# Side-chain swaps in a nanobody against a DUF1573 protein

The target was a DUF1573 domain-containing protein from Flavobacteriia, possibly a single domain of the full protein.

Target sequence: MKIIYTTLALSFFFFLYSCNNSTELELGEKTIIKVNEVFDAGEVMKGKIIEAKFSVKNEGKNPLIIGEVRGSCACTVASKPTEPIQPGDTKEIIAKVNTDKMSSGKISKSVRIVANTEPSVTIVTIKAKIKI

Starting nanobody: QVQLVESGGGLVQPGGSLRLSCAASGFTSDNIYMYWVRQAPGKGPEWLSHMHVKGSSAKYTDSVKGRFTISRDNAKNTLYLQMNSLKPDDTAVYYCVAIVLDPGIRFYWGQGTQVTVSS

Here is the predicted structure of the unmutated complex.
Amino acid sequence: MKIIYTTLALSFFFFLYSCNNSTELELGEKTIIKVNEVFDAGEVMKGKIIEAKFSVKNEGKNPLIIGEVRGSCACTVASKPTEPIQPGDTKEIIAKVNTDKMSSGKISKSVRIVANTEPSVTIVTIKAKIKI
Amino acid sequence: QVQLVESGGGLVQPGGSLRLSCAASGFTSDNIYMYWVRQAPGKGPEWLSHMHVKGSSAKYTDSVKGRFTISRDNAKNTLYLQMNSLKPDDTAVYYCVAIVLDPGIRFYWGQGTQVTVSS
């Protein structure tokens, strides 16, 4: 009984080692995005523009490609990286929220980031409390 | 169908030079970054240099700055890597990679060309 488990363990180790070697030799397409998930603007007077900064770090081994970046209603993308982000580097996405037509109270706006990651869509949030 | 074909690799002595070529075809988008990537035995990929096919700016990793020059011939759809002052540490398989941004992000890899720098 113990011998059977020892044999299975050796086969499993061999399989994992082979997979790791194949994975290390295969050049991939995807990388790992790290970004602050929430930008909290706190209290904001109606009519002000919220400028939200999202720090996007490439934590993987391949270049990070930022594709489409889209804000929800009243949220526009002011800037995004146009160059690939190298492994280990950080760049910014800047979004702006127009509060002119908002009621008082808490708001939440989203920014969709498409990239060569798994999953391919990352959602980040802009929160604020609008004062009249 | 997208194809990338590298050539120009070989055996060279330390201090020597080589020029790699990557013939590209089959792209339907012009929003493309072209890369040179190398992988030495037992190491992960090193992304050496890139340029946008419509741009003139080149970017380099520190290990090759001043020694390697990326360029592109638009008429031939060919990417080049001029490699000067080669060192044994430059021994690797060199790949041409196209990163297409539209309509979705896709990487296209060549089959690679071997560069060996040794006495």
């Amino acid at each position: 009984m113990k011998i059977i488990y020892t044999t299975l363990a050796l086969s499993f180790f061999f399989f994992l080692y082979s997979c790791n070697n194949s994975t290390e030799l295969e050049l991939g397409e995807k990388t790992i995005i790290k970004v602050n998930e929430v930008f909290d603007a706190g209290e904001v007077m109606k009519g002000k523009i919220i400028e939200a900064k999202f720090s996007v770090k490439n934590e993987g081994k391949n270049p990070l490609i930022i594709g489409e970046v889209r804000g929800s209603c009243a949220c526009t993308v002011a800037s995004k990286p146009t160059e690939p982000i190298q492994p280990g580097d950080t760049k910014e996405i800047i979004a702006k929220v127009n509060t002119d037509k908002m009621s008082s109270g808490k708001i939440s706006k989203s920014v969709r980031i498409v990239a060569n990651t798994e999953p391919s869509v990352t959602i980040v949030t802009i929160k604020a409390k609008i004062k009249i | 169908q997208v194809q990338l074909v590298e050539s120009g690799g070989g055996l060279v002595q330390p201090g020597g030079s080589l020029r790699l070529s990557c013939a590209a075809s089959g792209f339907t988008s012009d929003n493309i970054y072209m890369y040179w990537v190398r992988q030495a035995p037992g190491k992960g990929p090193e992304w050496l240099s890139h340029m946008h096919v419509k741009g003139s700016s080149a970017k380099y990793t520190d290990s090759v700055k001043g020694r390697f020059t990326i360029s592109r011939d638009n008429a031939k759809n060919t990417l080049y890597l001029q490699m000067n002052s080669l060192k044994p540490d430059d021994t690797a398989v060199y790949y041409c990679v196209a990163i297409v941004l539209d309509p979705g992000i896709r990487f296209y890899w060549g089959q690679g060309t071997q560069v060996t720098v040794s006495s």

The site lay mostly in loops. It comprised target Glu26 to Glu29, Lys61 to Pro63, Ile65, Gly67, most of Thr82 to Pro87, Ala115 and Asn116. Numbering is sequential along each chain, with no antibody scheme applied. Every verdict on binding was computed from a predicted structure of the interface, and nothing was measured.

## Step 1: Ile105Thr

Ile105Thr, in CDR3, was predicted to leave binding about the same. Isoleucine had rested against target Ile65, Ala115 and Asn116, while the smaller threonine reached only Ile65. The other contacts seemed dispensable in this background, and the starting design was kept.

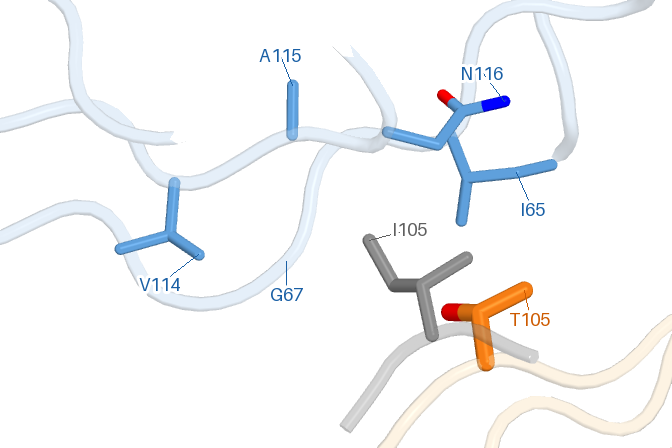
Ile105Thr, with the old side chain gray, the new one orange, and target residues including Ile65, Ala115 and Asn116 blue. The close-ups each come from a single predicted structure, whose polar contacts are dashed; only those that persist from model to model count as bonds in the text.

## Step 2: Phe107Tyr

Phe107Tyr, also in CDR3, was expected to hurt binding and was dropped. Phenylalanine had lain against target Glu29 and Ile65. The variant could not be placed reliably, so its contacts offered no explanation for the cost of one added hydroxyl.

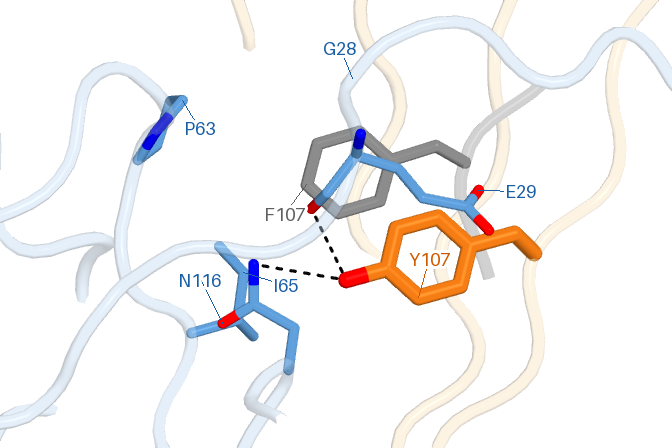
Phe107Tyr near target Glu29, Pro63, Ile65 and Asn116.

## Step 3: Ser56Pro and Leu101Ile

Together, Ser56Pro in CDR2 and Leu101Ile in CDR3 were predicted to improve binding. Binder position 56 had no consistent target contact before or after, and position 101 touched target Ile65 either way. Proline may have stiffened its loop, or isoleucine's branching may have fitted better, but neither swap was tested alone. Both entered the best design so far.

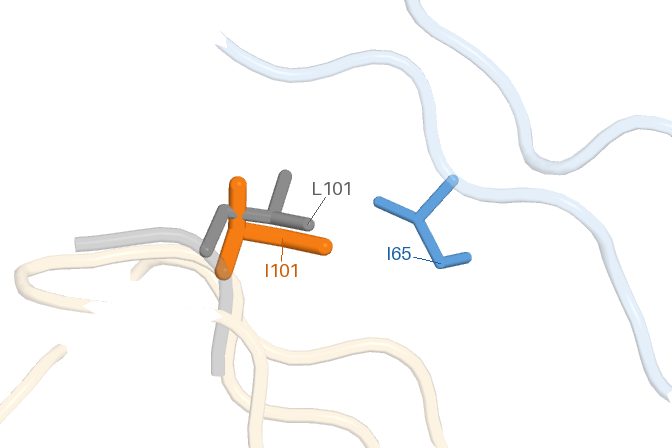
Leu101Ile beside target Ile65.

## Step 4: Phe107Arg

The CDR3 swap Phe107Arg was predicted to impair binding severely and was rejected. The ring had contacted target Glu29, so a positive charge might have seemed a good match, yet no dependable complex emerged. A flat nonpolar face probably mattered more here than an opposite charge.

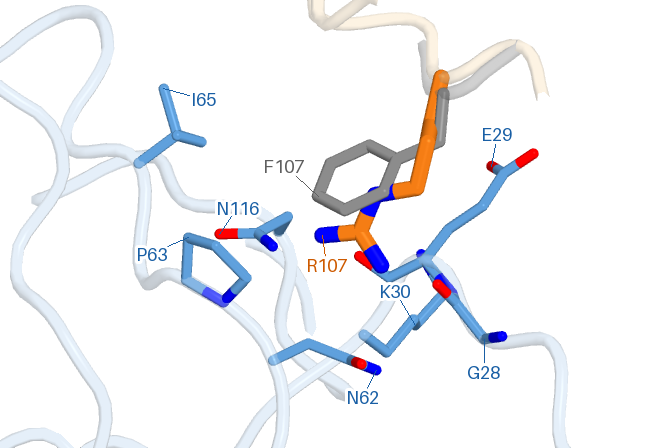
Phe107Arg, overlaid on the earlier pose, near target Glu29, Lys30, Pro63 and Ile65.

## Step 5: Ile99Met and Ile105His

Pairing Ile99Met with Ile105His in CDR3 was expected to hurt binding badly, and neither was kept. Binder Ile99 had covered target Pro63 and Ile65, and binder Ile105 had met target Ile65, Ala115 and Asn116. The variant's placement was uncertain. A flexible methionine and a polar histidine may have loosened the packing around target Ile65, but their effects could not be separated.

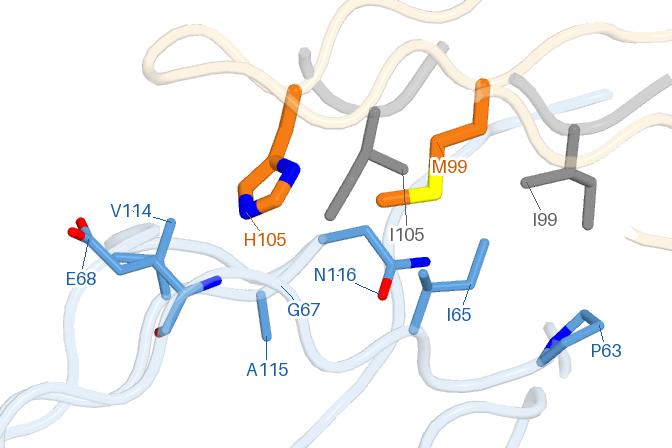
Ile99Met and Ile105His around target Pro63, Ile65, Ala115 and Asn116.

## Step 6: Tyr33Leu and Phe107Trp

Predicted binding hardly moved with Tyr33Leu in CDR1 and Phe107Trp in CDR3. Leucine kept tyrosine's contact with target Pro84 but lost target Glu83 and a hydrogen bond to the target Thr82 backbone. Tryptophan extended beyond target Glu29 to Ile65 and Asn116.

The nanobody shifted, trading contacts elsewhere. For example, its Trp109 gained a hydrogen bond to target Glu29, while its Trp47 lost one to the target Lys61 backbone. Gains and losses apparently balanced, and the pair was not adopted.

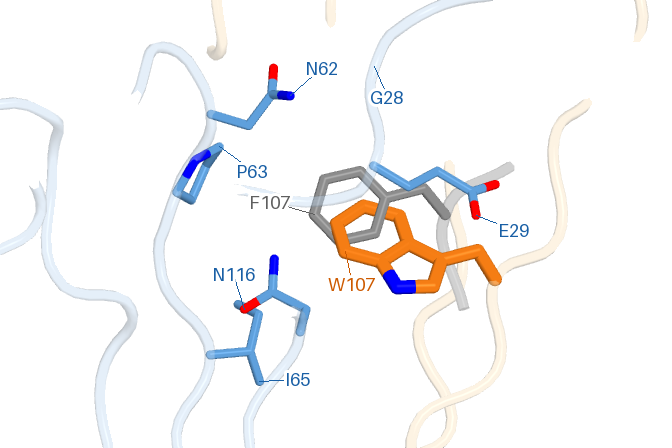
Phe107Trp beside target Glu29, Pro63, Ile65 and Asn116.

## Step 7: His50Glu

His50Glu, in CDR2, was predicted to impair binding greatly and was discarded. Histidine had only grazed target Glu83, Pro84 and Gln86, and the variant had no trustworthy binding position. A negative charge near target Glu83 was plausibly repelled, so even a light contact could be sensitive to charge.

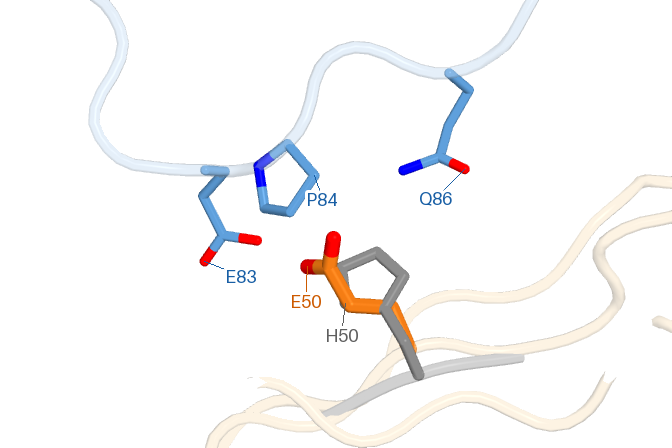
His50Glu, overlaid on the earlier pose, near target Glu83, Pro84 and Gln86.

## Step 8: Phe107Trp

On its own, Phe107Trp was expected to hurt binding, so it was left out. The larger ring again added target Ile65 and Asn116 to the Glu29 contact, while binder Pro45 met target Leu27 and binder His50 met target Gln86. The extra contacts did not explain the result, although the accompanying shift in pose may have worsened the fit. Comparison with step 6 suggested that Tyr33Leu had offset this cost.

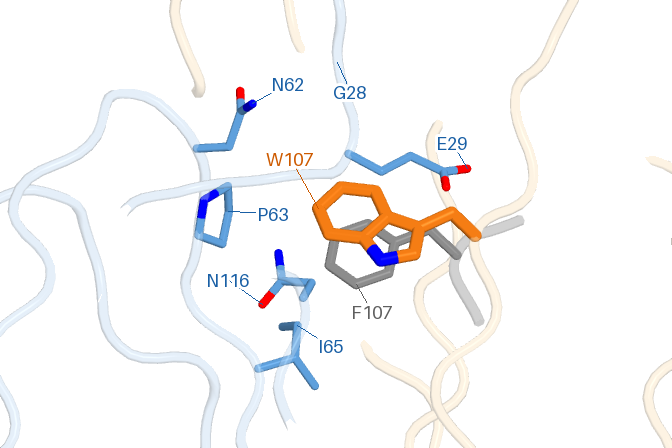
Phe107Trp among target Glu29, Asn62, Pro63, Ile65 and Asn116.

## Step 9: Tyr33Trp

Tyr33Trp, in CDR1, was expected to help binding and joined the best design so far. Like tyrosine, tryptophan hydrogen-bonded to the target Thr82 backbone and lay against target Glu83 and Pro84. The pose adjusted, bringing binder Lys59 against target Glu83. Since leucine had also seemed useful here, a more hydrophobic partner for target Pro84 was one possible reason.

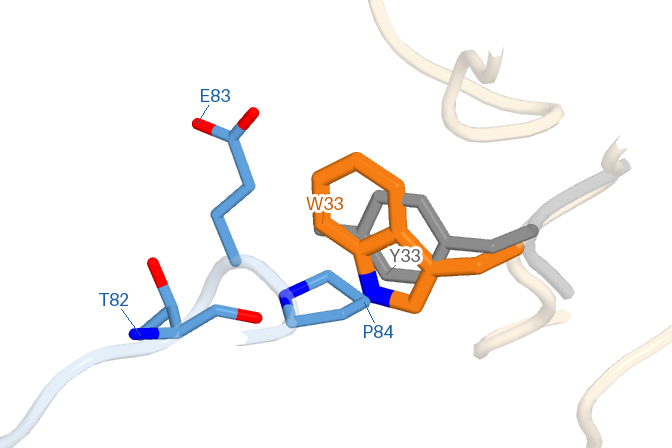
Tyr33Trp beside target Thr82, Glu83 and Pro84.

## Step 10: Ile101Met

In CDR3, Ile101Met was predicted to impair binding, and isoleucine stayed. Both side chains touched target Ile65, although with methionine the nanobody moved and its His50 reached target Gln86. No lost contact explained the decline. A branched side chain, whether leucine or isoleucine, may have held this spot more firmly than a flexible, unbranched one.

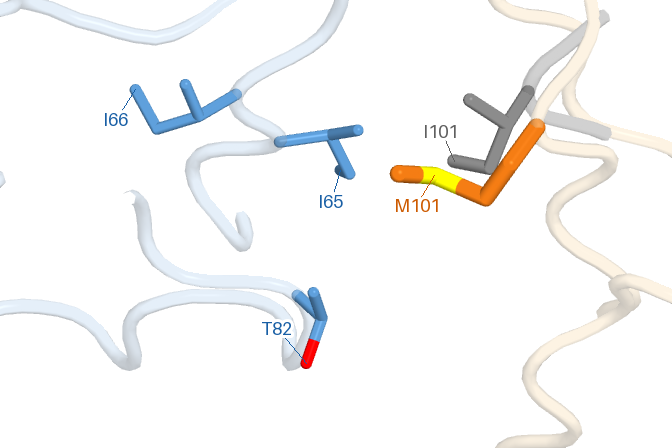
Ile101Met near target Ile65, Ile66 and Thr82.

## Step 11: Ile105Tyr

The CDR3 swap Ile105Tyr was expected neither to help nor to hurt, and was not carried forward. Tyrosine retained target Ile65 and Asn116 but lost Ala115. Elsewhere, binder Tyr35 and His50 gained packing against target Gln86, while Tyr35 left target Pro84 and binder Lys59 left target Glu83. The position apparently had room for a ring without profiting from it.

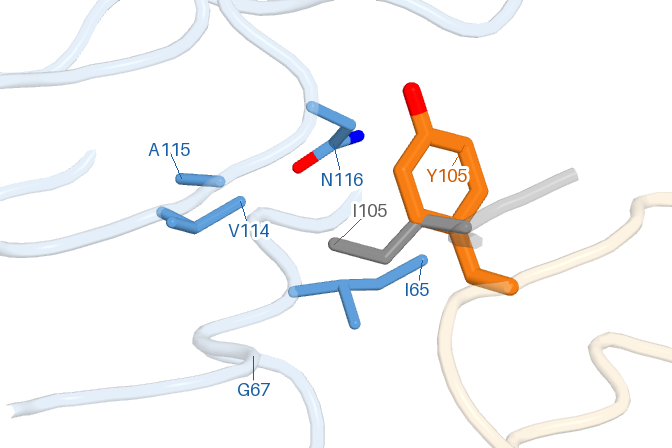
Ile105Tyr near target Ile65, Ala115 and Asn116.

## Step 12: Phe107His

Phe107His was predicted to impair binding sharply and was set aside. In the best design so far, this CDR3 phenylalanine touched target Glu29, Ile65 and Asn116, and its backbone hydrogen-bonded to that glutamate. The histidine variant gave no reliable arrangement. Its smaller, polar ring was probably a poor substitute beside target Ile65.

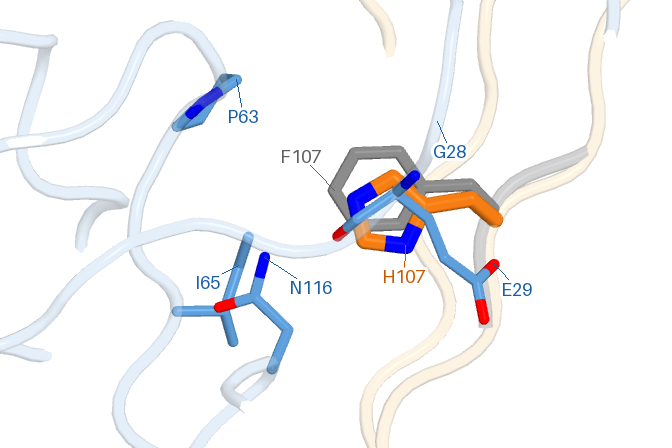
Phe107His, overlaid on the earlier pose, near target Glu29, Pro63, Ile65 and Asn116.

## Step 13: Pro103Leu

Pro103Leu, in CDR3, was predicted to improve binding and was added to the best design so far. Neither residue made lasting contact with the target. However, binder Phe107 now reached target Pro63, and framework Trp109 gained a hydrogen bond to the target Leu27 backbone. Removing proline's backbone constraint may have let the loop seat its other residues better.

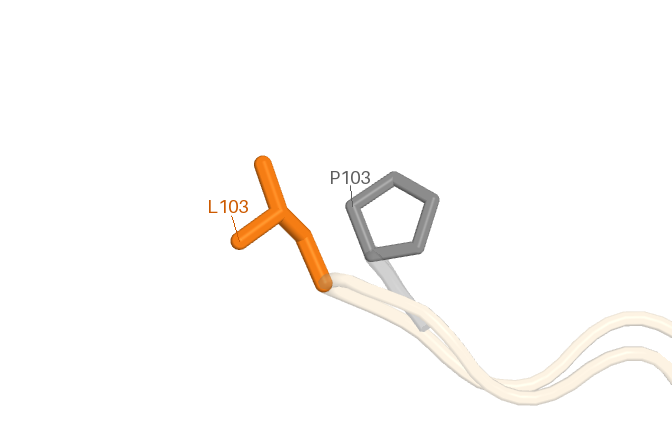
Pro103Leu, with no target residue close enough to be drawn.

## Step 14: Ile105Thr

Tried in this later background, Ile105Thr was expected to hurt binding and was rejected. As in step 1, threonine kept target Ile65 and gave up Ala115 and Asn116. This time the contacts gained in step 13 also disappeared, although binder His50 picked up target Gln86. The altered CDR3 may have depended more on Ile105 than the original loop did.

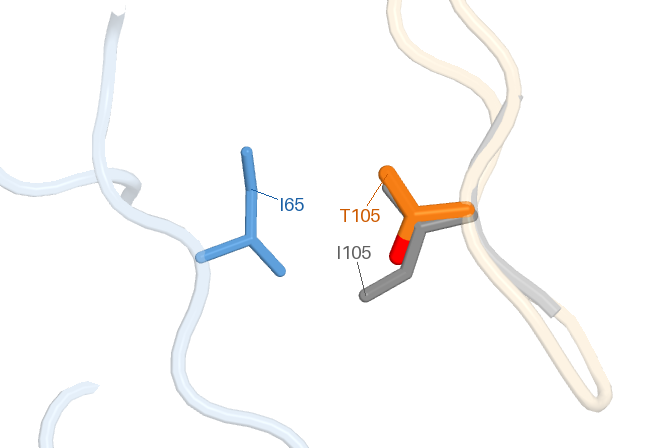
Ile105Thr beside target Ile65, with the old binder overlaid on the new pose.

## Step 15: Phe107Tyr

On its second try, Phe107Tyr was predicted to impair binding severely, and phenylalanine stayed. Tyrosine formed hydrogen bonds to target Asn116 and the backbones of target Glu29 and Pro63, but lost the packing against target Pro63 and Ile65. The pose shifted, and binder Trp47 gained a hydrogen bond to target Asn62 while binder Trp109 lost its bond to target Leu27. The new polar bonds apparently could not repay the lost nonpolar fit.

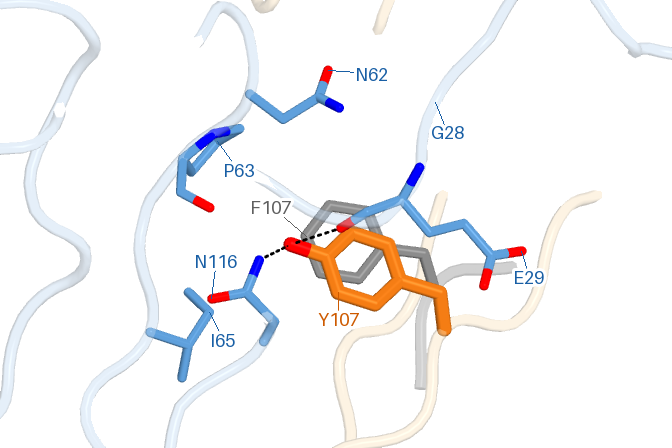
Phe107Tyr among target Glu29, Asn62, Pro63, Ile65 and Asn116.

## The resulting design

The overall best was the design from step 13, carrying Tyr33Trp, Ser56Pro, Leu101Ile and Pro103Leu. It was predicted to bind far better than the start, with moderate confidence in the modelled interface.

Final nanobody: QVQLVESGGGLVQPGGSLRLSCAASGFTSDNIWMYWVRQAPGKGPEWLSHMHVKGPSAKYTDSVKGRFTISRDNAKNTLYLQMNSLKPDDTAVYYCVAIVIDLGIRFYWGQGTQVTVSS

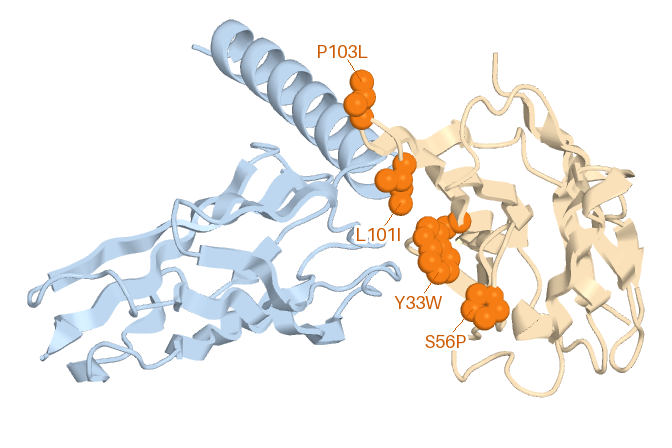
The whole final complex, with the target pale blue, the binder pale orange and the side chains that differ from the start as orange spheres.

## What this target wanted from a binder

The predictions favored a nonpolar CDR3 surface over target Pro63 and Ile65, built from binder Ile99, Ile101, Ile105 and Phe107. Position 107 was the most consistently demanding, as tyrosine, tryptophan, histidine and arginine each fared worse as single swaps. Position 101 preferred isoleucine to methionine. Position 105 accepted tyrosine, but tolerated threonine only in the starting background. Leucine was favored over proline at 103, apparently through its effect on the loop.

At target Glu83 and Pro84, the predictions favored tryptophan at binder position 33, although its hydrogen bond to target Thr82 was absent from the final model. In that model, target Glu83 formed a hydrogen bond with binder His50 and a salt bridge with binder Lys59. Binder Tyr35 bonded to target Gln86, binder Trp47 bonded to the target Lys61 backbone, and binder Pro45 and Trp109 covered target Leu27, though these four were never varied.

The predictions argued against an acidic residue at binder position 50, a polar or oversized one at 107, and trading the nonpolar packing on target Pro63 and Ile65 for extra hydrogen bonds.